The target is an MSMEG_0570 family protein from Actinomycetes.

Target sequence: MPEMTFVVRWPDGATQNCYSPSLVMHDHLRAGDDYSVADFCQRCTTALREAAERVRAKYGFACTSAAATIDEITGTAQRFESDARVHIVDMYPPLPATPNSQAAS

Starting nanobody binder, numbered sequentially along the chain: EVQLVESGGGLVQPGGSLTLSCAASGFRFSIHAMAWYRQAPGKKRELVAGIVLKGPPHYMDSVKGRFTISRDNAKNSVYLQMNSLRAEDTAVYYCATDPDDTRSDELVWGQGTLVTVSS

The two are predicted to dock like this:
């Protein structure tokens, strides 16, 4: 099962590299988009809980790395107002433009 | 085509060590979780260890502290270092992954490598 990273820019201009054990983040975020801090946290929490469940269902082990990403994001978010903007700088691997795979090259 | 090829199995005495290797091809190994499973005669296949790209690997309780999973993305390989081997570790060992983002529980498996721990 392919895994991914996503890079975000916080309201103060700082970037953060975030990890997901599943491509499911693409169901919730789009590279180049902006989200409020509150909306970003909700989307990430939902997506990373789904990512952890995909690992458990596929391989049979609990993935603590998804929970660690949730903690990192929510911890950083506490520095900002809920309506401040978070920018999605990059999502790797990207989804291909073709309909035949969600795993990017 | 996707292939996983296990090697390094053999006969070893209790307390001995072996290193298993799994060579992967036909998919983008560097972005995939990998796992080792084992199946003893007459038993169900069971997870031994799993490795993700970021964060600690997972081990079944009976091998924790004795086995170490690792990966080398440059060689498209995953390894299982097995130390302090016991008779109960006798099994065919398989590496596995899902090379696609499928929503099913299906895994691709290697052919397996036999580990026998005996006096």
């Amino acid at each position: 099962m392919p895994e991914m990273t996503f890079v975000v820019r916080w309201p103060d201009g700082a970037t953060q590299n975030c990890y997901s054990p599943s491509l499911v983040m693409h169901d919730h975020l789009r590279a180049g988009d902006d989200y409020s801090v509150a909306d970003f946290c909700q989307r990430c929490t939902t997506a990373l809980r789904e990512a952890a469940e995909r690992v458990r269902a596929k391989y049979g082990f609990a993935c603590t790395s998804a929970a660690a990403t949730i903690d990192e994001i929510t911890g950083t978010a506490q520095r900002f107002e809920s309506d401040a903007r978070v920018h999605i700088v990059d999502m790797y691997p990207p989804l291909p433009a073709t309909p035949n795979s969600q795993a990017a090259s | 085509e996707v292939q996983l090829v296990e090697s390094g199995g053999g006969l070893v005495q209790p307390g001995g060590s072996l290193t298993l290797s799994c060579a992967a091809s036909g998919f983008r190994f560097s972005i995939h979780a990998m796992a080792w499973y084992r199946q003893a005669p007459g038993k169900k296949r069971e997870l031994v260890a799993g490795i993700v790209l970021k964060g600690p690997p997972h081990y079944m309780d009976s091998v924790k502290g004795r086995f170490t999973i690792s990966r080398d993305n440059a060689k498209n390989s995953v390894y299982l270092q097995m130390n302090s081997l016991r008779a109960e570790d006798t099994a065919v060992y398989y590496c596995a992954t899902d090379p696609d983002d499928t929503r099913s529980d299906e895994l691709v498996w290697g052919q397996g490598t036999l580990v026998t721990v005996s006096s």

All structures and binding effects described here are computed rather than measured, and they may be mistaken.

## Design 1: I31V

Put simply, I31V is predicted to make the binder hold the target less tightly than the starting sequence, our first baseline. In CDR1, the binder's I31 rests against target P2 and shares a backbone hydrogen bond with target E3. Valine keeps that bond but, being one carbon shorter, no longer reaches the proline. The lost nonpolar contact may account for the result, and I31 stays.

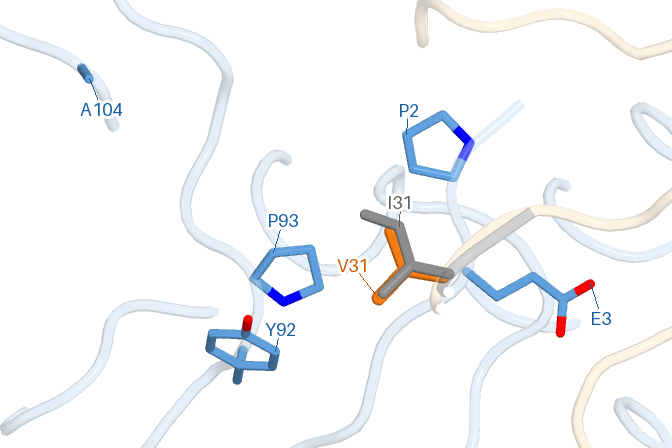
Close-up of I31V, with the old side chain in gray, the new one in orange, and target residues including P2, E3 and P93 in blue. In every panel, a dashed line is a polar contact in that particular model; the description keeps to bonds found in a majority of the models.

## Design 2: K54E

The predicted effect of K54E on binding is detrimental. At this CDR2 position, lysine and glutamate both lie against target Y19 and hydrogen-bond through the backbone to target S65, so the contacts do not explain the drop. The reversed charge may be unwelcome near acidic target residues such as E72. The baseline keeps K54.

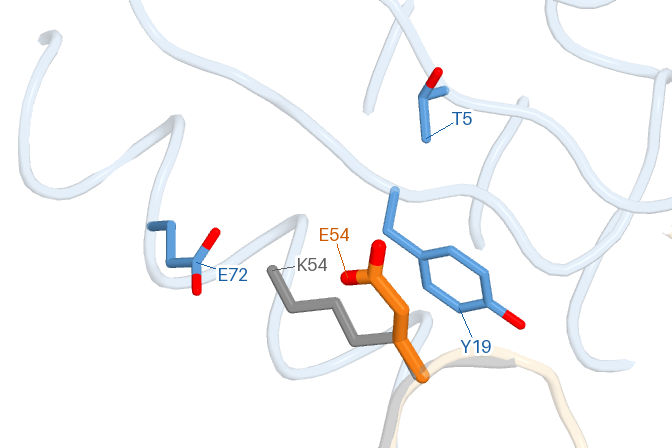
K54E is shown with target T5, Y19 and E72.

## Design 3: K54F and T102R

After K54F and T102R, modelled binding of the target deteriorates sharply. Phenylalanine retains the lysine's contacts with target Y19 and S65. In CDR3, arginine trades the threonine's hydrogen bond to target K58 for a salt bridge with target D27, but also brings its positive charge close to target R54. That repulsion, the loss of the lysine, or both could be responsible. Neither substitution is kept.

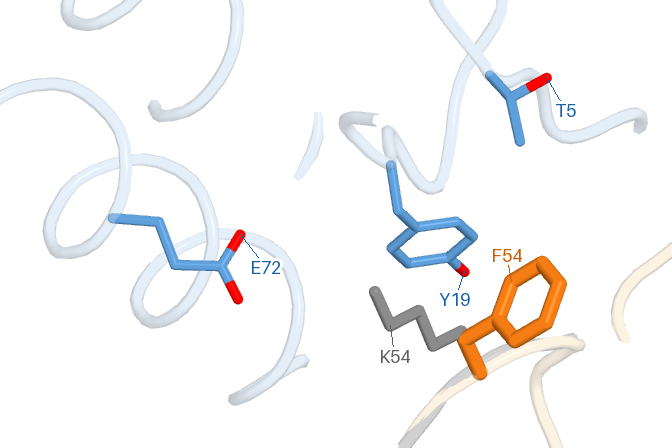
K54F is shown with target T5, Y19 and E72.

## Design 4: D101F

With D101F, predicted binding to the target is essentially preserved. The binder's D101, in CDR3, touches target P2 and L23 and forms a salt bridge with target R54. Phenylalanine gives up the bridge, keeps the other contacts and extends to target L95 and P96. Added hydrophobic contact plausibly offsets the lost charge pair. With no clear gain, the baseline retains D101.

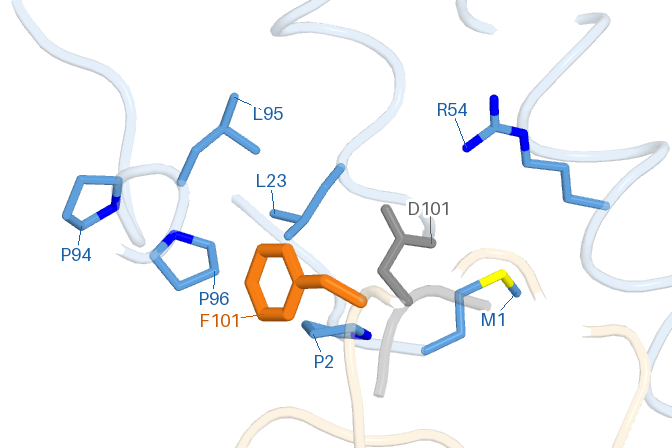
D101F is shown among target residues including P2, L23, R54, L95 and P96.

## Design 5: V52F and L107V

Next come V52F and L107V, and this design is expected to bind more weakly than the baseline. In CDR2, V52 contacts target F61, while phenylalanine also reaches target E3, V55 and Y59. In CDR3, L107 leans on target K58 and Y59, whereas valine only grazes K58.

Although binder A35 and L47 gain contact with target Y59, binder Y37, T97 and D98 lose their hydrogen bonds to it. The extra packing seems to come at the cost of the polar network around this tyrosine, though either substitution could be the cause. Both are dropped.

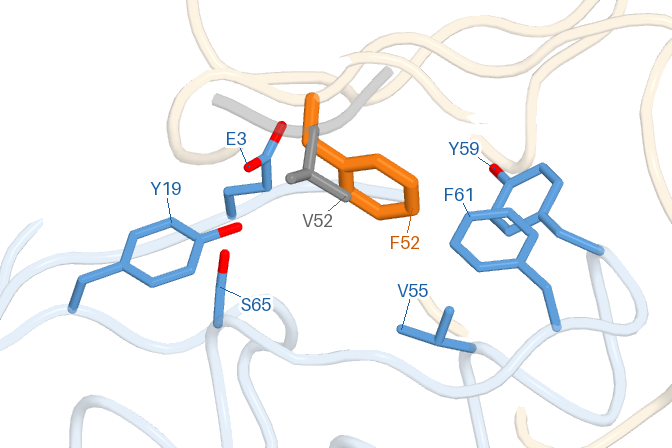
V52F is shown with target residues including E3, V55, Y59 and F61.

## Design 6: L53H

In short, L53H makes the binder stick much less tightly in the prediction. Like leucine, histidine at this CDR2 position sits against target E3 and hydrogen-bonds to it through the backbone. Binder D100 even gains a backbone bond with target M1. These contacts leave the large loss unexplained, although a flat polar ring may fit here less well than an aliphatic branch. L53 remains.

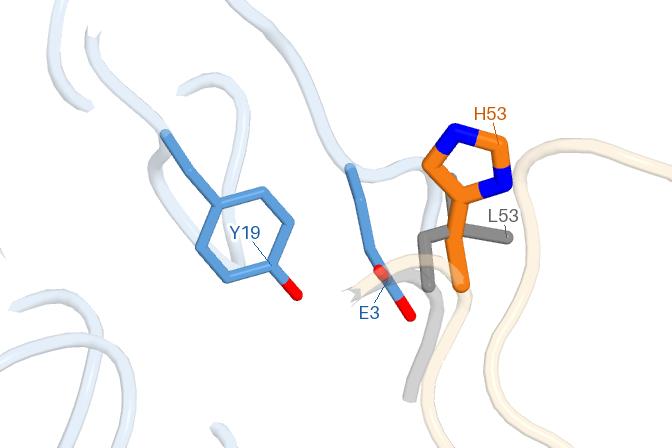
L53H is shown beside target E3 and Y19.

## Design 7: G55A

The computed effect of G55A on binding is unfavorable. This CDR2 glycine only brushes target S65. Alanine makes fuller contact, but the neighboring binder K54 loses its backbone hydrogen bond to that same serine. Even a methyl group may be enough to push the loop out of position, and the baseline keeps glycine.

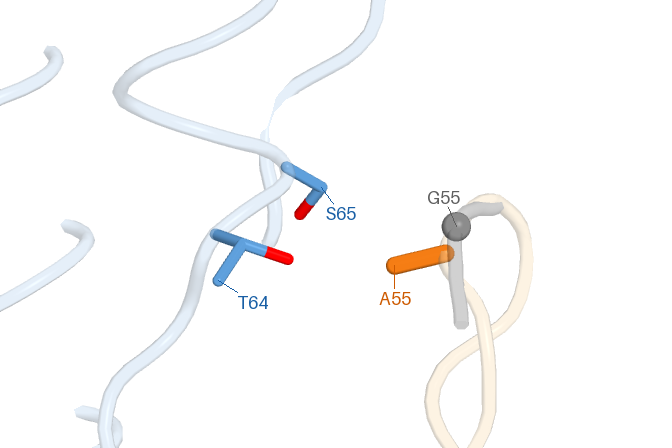
G55A is shown beside target T64 and S65.

## Design 8: D98T and D105G

After D98T and D105G, both in CDR3, predicted binding of the target improves. Threonine keeps the backbone bond with target M1 and the packing against target M1 and K58, while giving up a salt bridge to K58 and a backbone bond to target Y59. Binder D105 only skims target A57 and K58, whereas glycine hydrogen-bonds to K58 through its backbone.

Elsewhere, binder T97 and D101 gain contacts with target M1, and binder A35 meets target Y59. Binder I31, A33 and S104 lose contacts with target P2, E3 and K58, respectively. Removing negative charges from an aspartate-rich loop may let it settle better, but this design alone cannot divide the credit. Both substitutions enter the baseline.

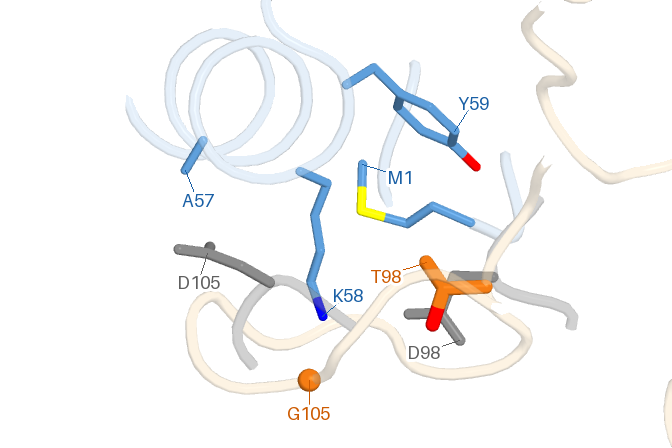
D98T and D105G are shown with target M1, A57, K58 and Y59.

## Design 9: H32Y

With H32Y, modelled binding to the target is improved. Both rings at this CDR1 position lie against target M1 and P2, and a backbone hydrogen bond to target K58 shifts from binder G105 to D100. The contacts offer no clear explanation, but the larger tyrosine may cover the target's nonpolar N-terminal side chains more fully. Y32 joins T98 and G105 in the baseline.

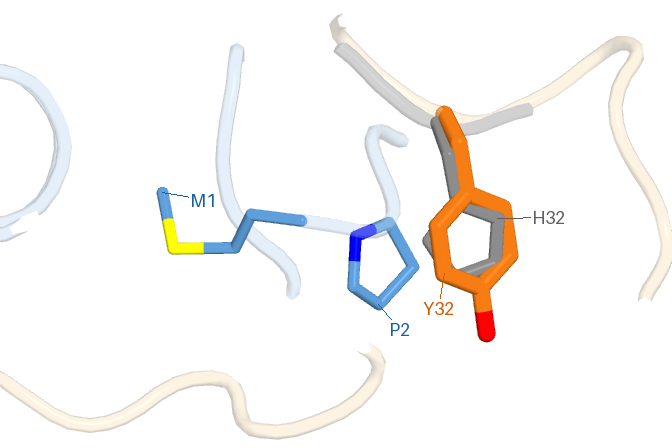
H32Y is shown beside target M1 and P2.

## Design 10: T102Y

The design carrying T102Y is predicted to bind more weakly than the baseline. Binder T102 now uses its backbone to hydrogen-bond to target K58. Tyrosine instead bonds to the backbone of target L23 and V24 and touches target L23 and L95. Binder T98 gains contact with target Y59 while binder Y37 loses its packing there, and binder D100 and D101 lose backbone bonds to target K58 and R54. The new contacts may draw CDR3 away from that target helix, and T102 stays.

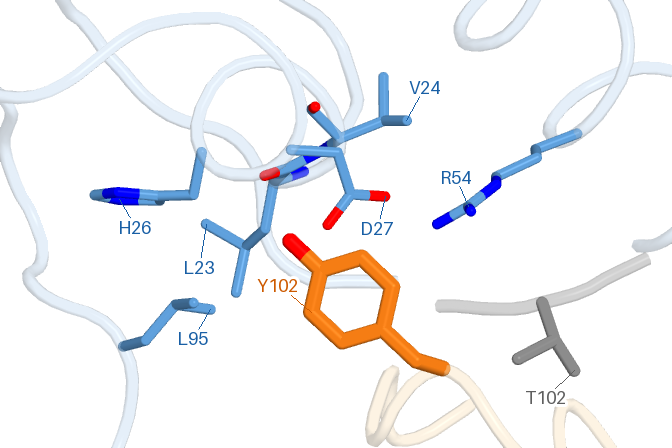
T102Y is shown with the old binder laid onto the new pose, near target residues including L23, V24, R54 and L95.

## Design 11: T98D and D100P

Put simply, T98D and D100P are expected to loosen the binder's grip greatly. Aspartate at 98 regains its salt bridge with target K58. Proline at 100, however, makes no lasting target contact, forfeiting both the salt bridge and the backbone bond that D100 makes to that lysine. Binder A33 and T97 also lose hydrogen bonds to the backbone of target M1. Either substitution could unsettle the loop, and neither is carried forward.

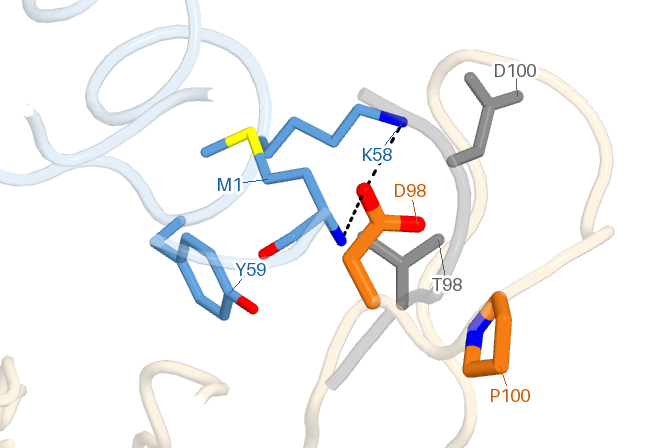
T98D and D100P are shown with target M1, K58 and Y59.

## Design 12: T97A and D101R

The predicted effect of T97A with D101R on binding is strongly detrimental. Alanine lacks the hydroxyl with which binder T97 bonds to target Y59 and the backbone of target M1. In this baseline, binder D101 is well embedded, with hydrogen bonds to target S22 and the backbone of L23 and V24, plus a salt bridge to target R54. Arginine abandons all of these and touches only target P96, as might be expected of a long cation at a site suited to a short anion. Both losses could matter, and the baseline is unchanged.

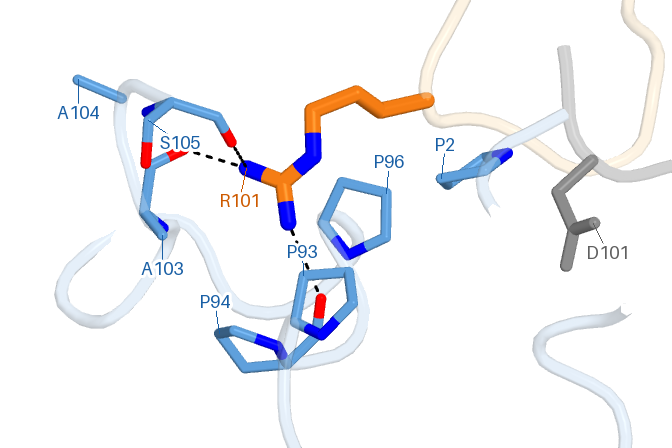
D101R is shown with the old binder laid onto the new pose, near target residues including P2, P93, P94 and P96.

## Design 13: A96S and T97A

After A96S and T97A, computed binding of the target deteriorates severely. At the base of CDR3, A96 lightly touches target Y59 and T97 links target Y59 and M1, but neither replacement holds a stable contact. Binder T98 also loses its packing against target K58, and binder D100 its salt bridge. T97A has now appeared in two large predicted losses, which suggests that the hydroxyl matters, though neither design isolates it. Both substitutions are discarded.

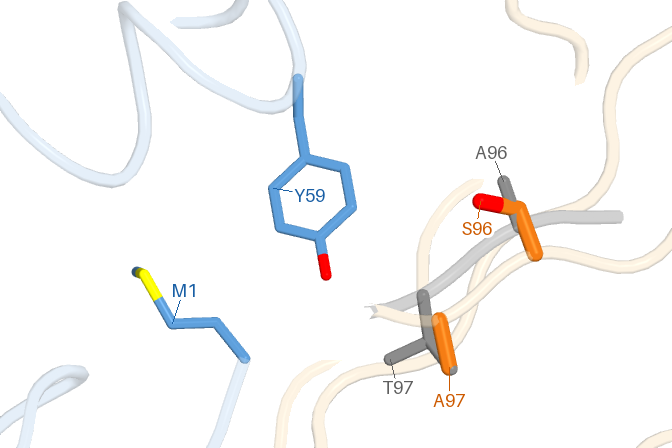
A96S and T97A are shown with target M1 and Y59.

## Design 14: T98L

With T98L, predicted binding to the target is greatly impaired. Leucine keeps the threonine's contacts with target M1 and K58 and adds packing and a backbone bond to target Y59. The surrounding loop changes, however: binder R103 and G105 gain backbone bonds to target K58, while binder D100 loses its hold on that lysine and D101 its packing against target S22. The bulkier side chain probably displaces useful neighbors, so T98 stays.

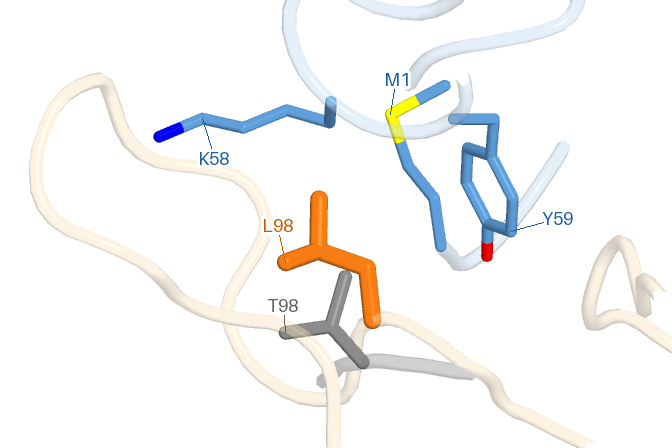
T98L is shown with target M1, K58 and Y59.

## Design 15: T98S

Next is T98S, which is predicted to bind about as strongly as the baseline. Serine preserves the contacts with target M1 and K58, adding a hydrogen bond to K58 and a backbone bond to target Y59. A small hydroxyl-bearing side chain appears sufficient here, with threonine's methyl group dispensable. The additional bonds bring no clear advantage, and the baseline keeps threonine.

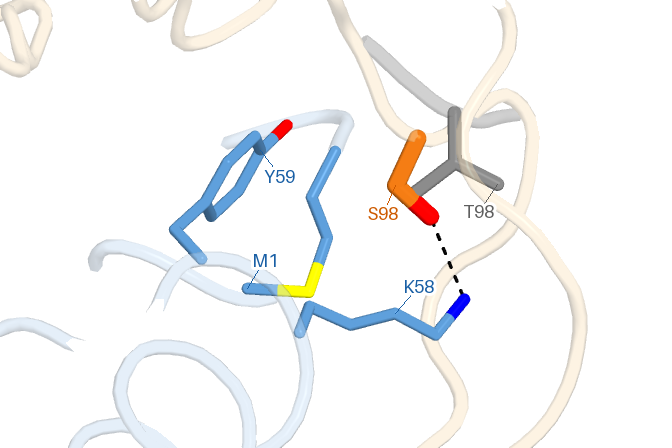
T98S is shown with target M1, K58 and Y59.

## Design 16: P99M and D101F

In short, P99M and D101F make the modelled binder stick far less tightly. Binder position 99 only grazes target P2 with either side chain. Phenylalanine at 101 touches target P2, L23 and P96, but loses the salt bridge to target R54 and the hydrogen bonds to target S22, L23 and V24.

D101F alone is predicted to be neutral in design 4, where the aspartate has fewer polar partners to lose. The present loss may reflect that changed context, the removal of a loop-stiffening proline, or both. Neither substitution is kept.

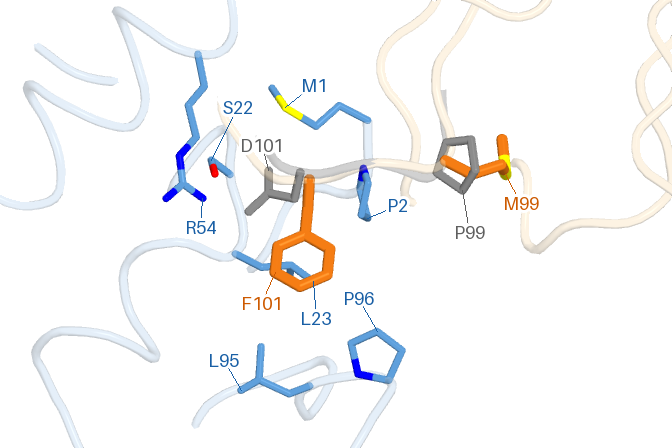
P99M and D101F are shown with target residues including P2, S22, L23, R54 and P96.

## Design 17: T98D

The predicted effect of T98D alone on binding is strongly detrimental. Aspartate restores the salt bridge to target K58, and binder I31 and A33 recover contacts with target P2 and E3. Yet binder A33 and T97 lose their bonds to the backbone of target M1, and binder A35 leaves target Y59. The charge pair apparently cannot compensate for this altered seating. This suggests that D98T contributes to the gain in design 8, and that T98D could suffice for the loss in design 11. T98 is retained.

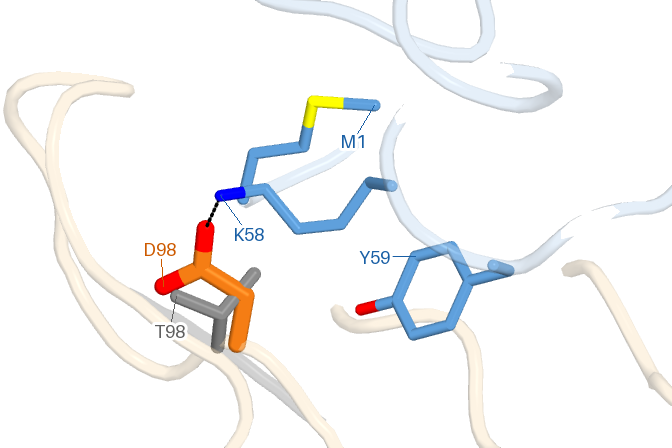
T98D is shown with target M1, K58 and Y59.

## What the predictions favor

The best design overall is design 9, which carries H32Y, D98T and D105G. It is predicted to bind far better than the starting nanobody, and its interface is modelled with confidence.

Final sequence: EVQLVESGGGLVQPGGSLTLSCAASGFRFSIYAMAWYRQAPGKKRELVAGIVLKGPPHYMDSVKGRFTISRDNAKNSVYLQMNSLRAEDTAVYYCATTPDDTRSGELVWGQGTLVTVSS

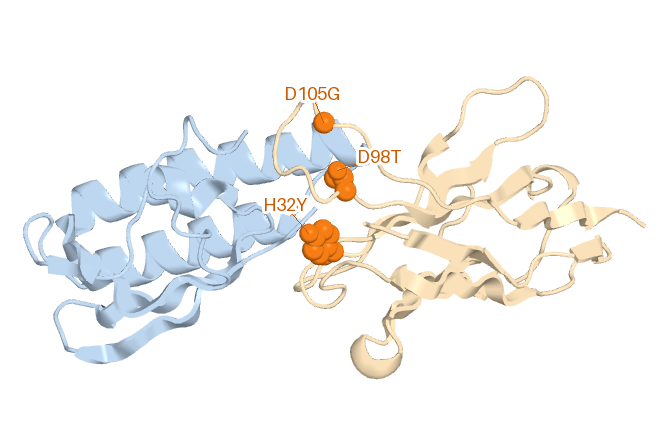
The whole final complex is shown with the target in pale blue, the binder in pale orange and the side chains that differ from the start as orange spheres.

The predictions favor a binder that holds both the target's N-terminus, M1 to E3, and its stretch from R54 to F61. At the N-terminus, they prefer tyrosine to histidine at binder position 32. Between target M1 and K58, they favor a small, uncharged threonine or serine at binder position 98, and strongly disfavor aspartate and leucine.

The rest of CDR3 supplies polar anchors. Binder T97 offers a hydroxyl to target M1 and Y59, while binder D100 and D101 offer negative charges to target K58 and R54. Support for these residues, as for binder P99 and G105, comes from paired substitutions and is less certain, and position 101 tolerates phenylalanine in the starting context.

Elsewhere on the binder, the predictions favor keeping aliphatic I31 and L53, positive K54, minimal G55 and compact T102, along with the V52 and L107 pair. They argue against adding bulk or charge that wins a local contact while disturbing the hydrogen bonds around target M1, K58 and Y59.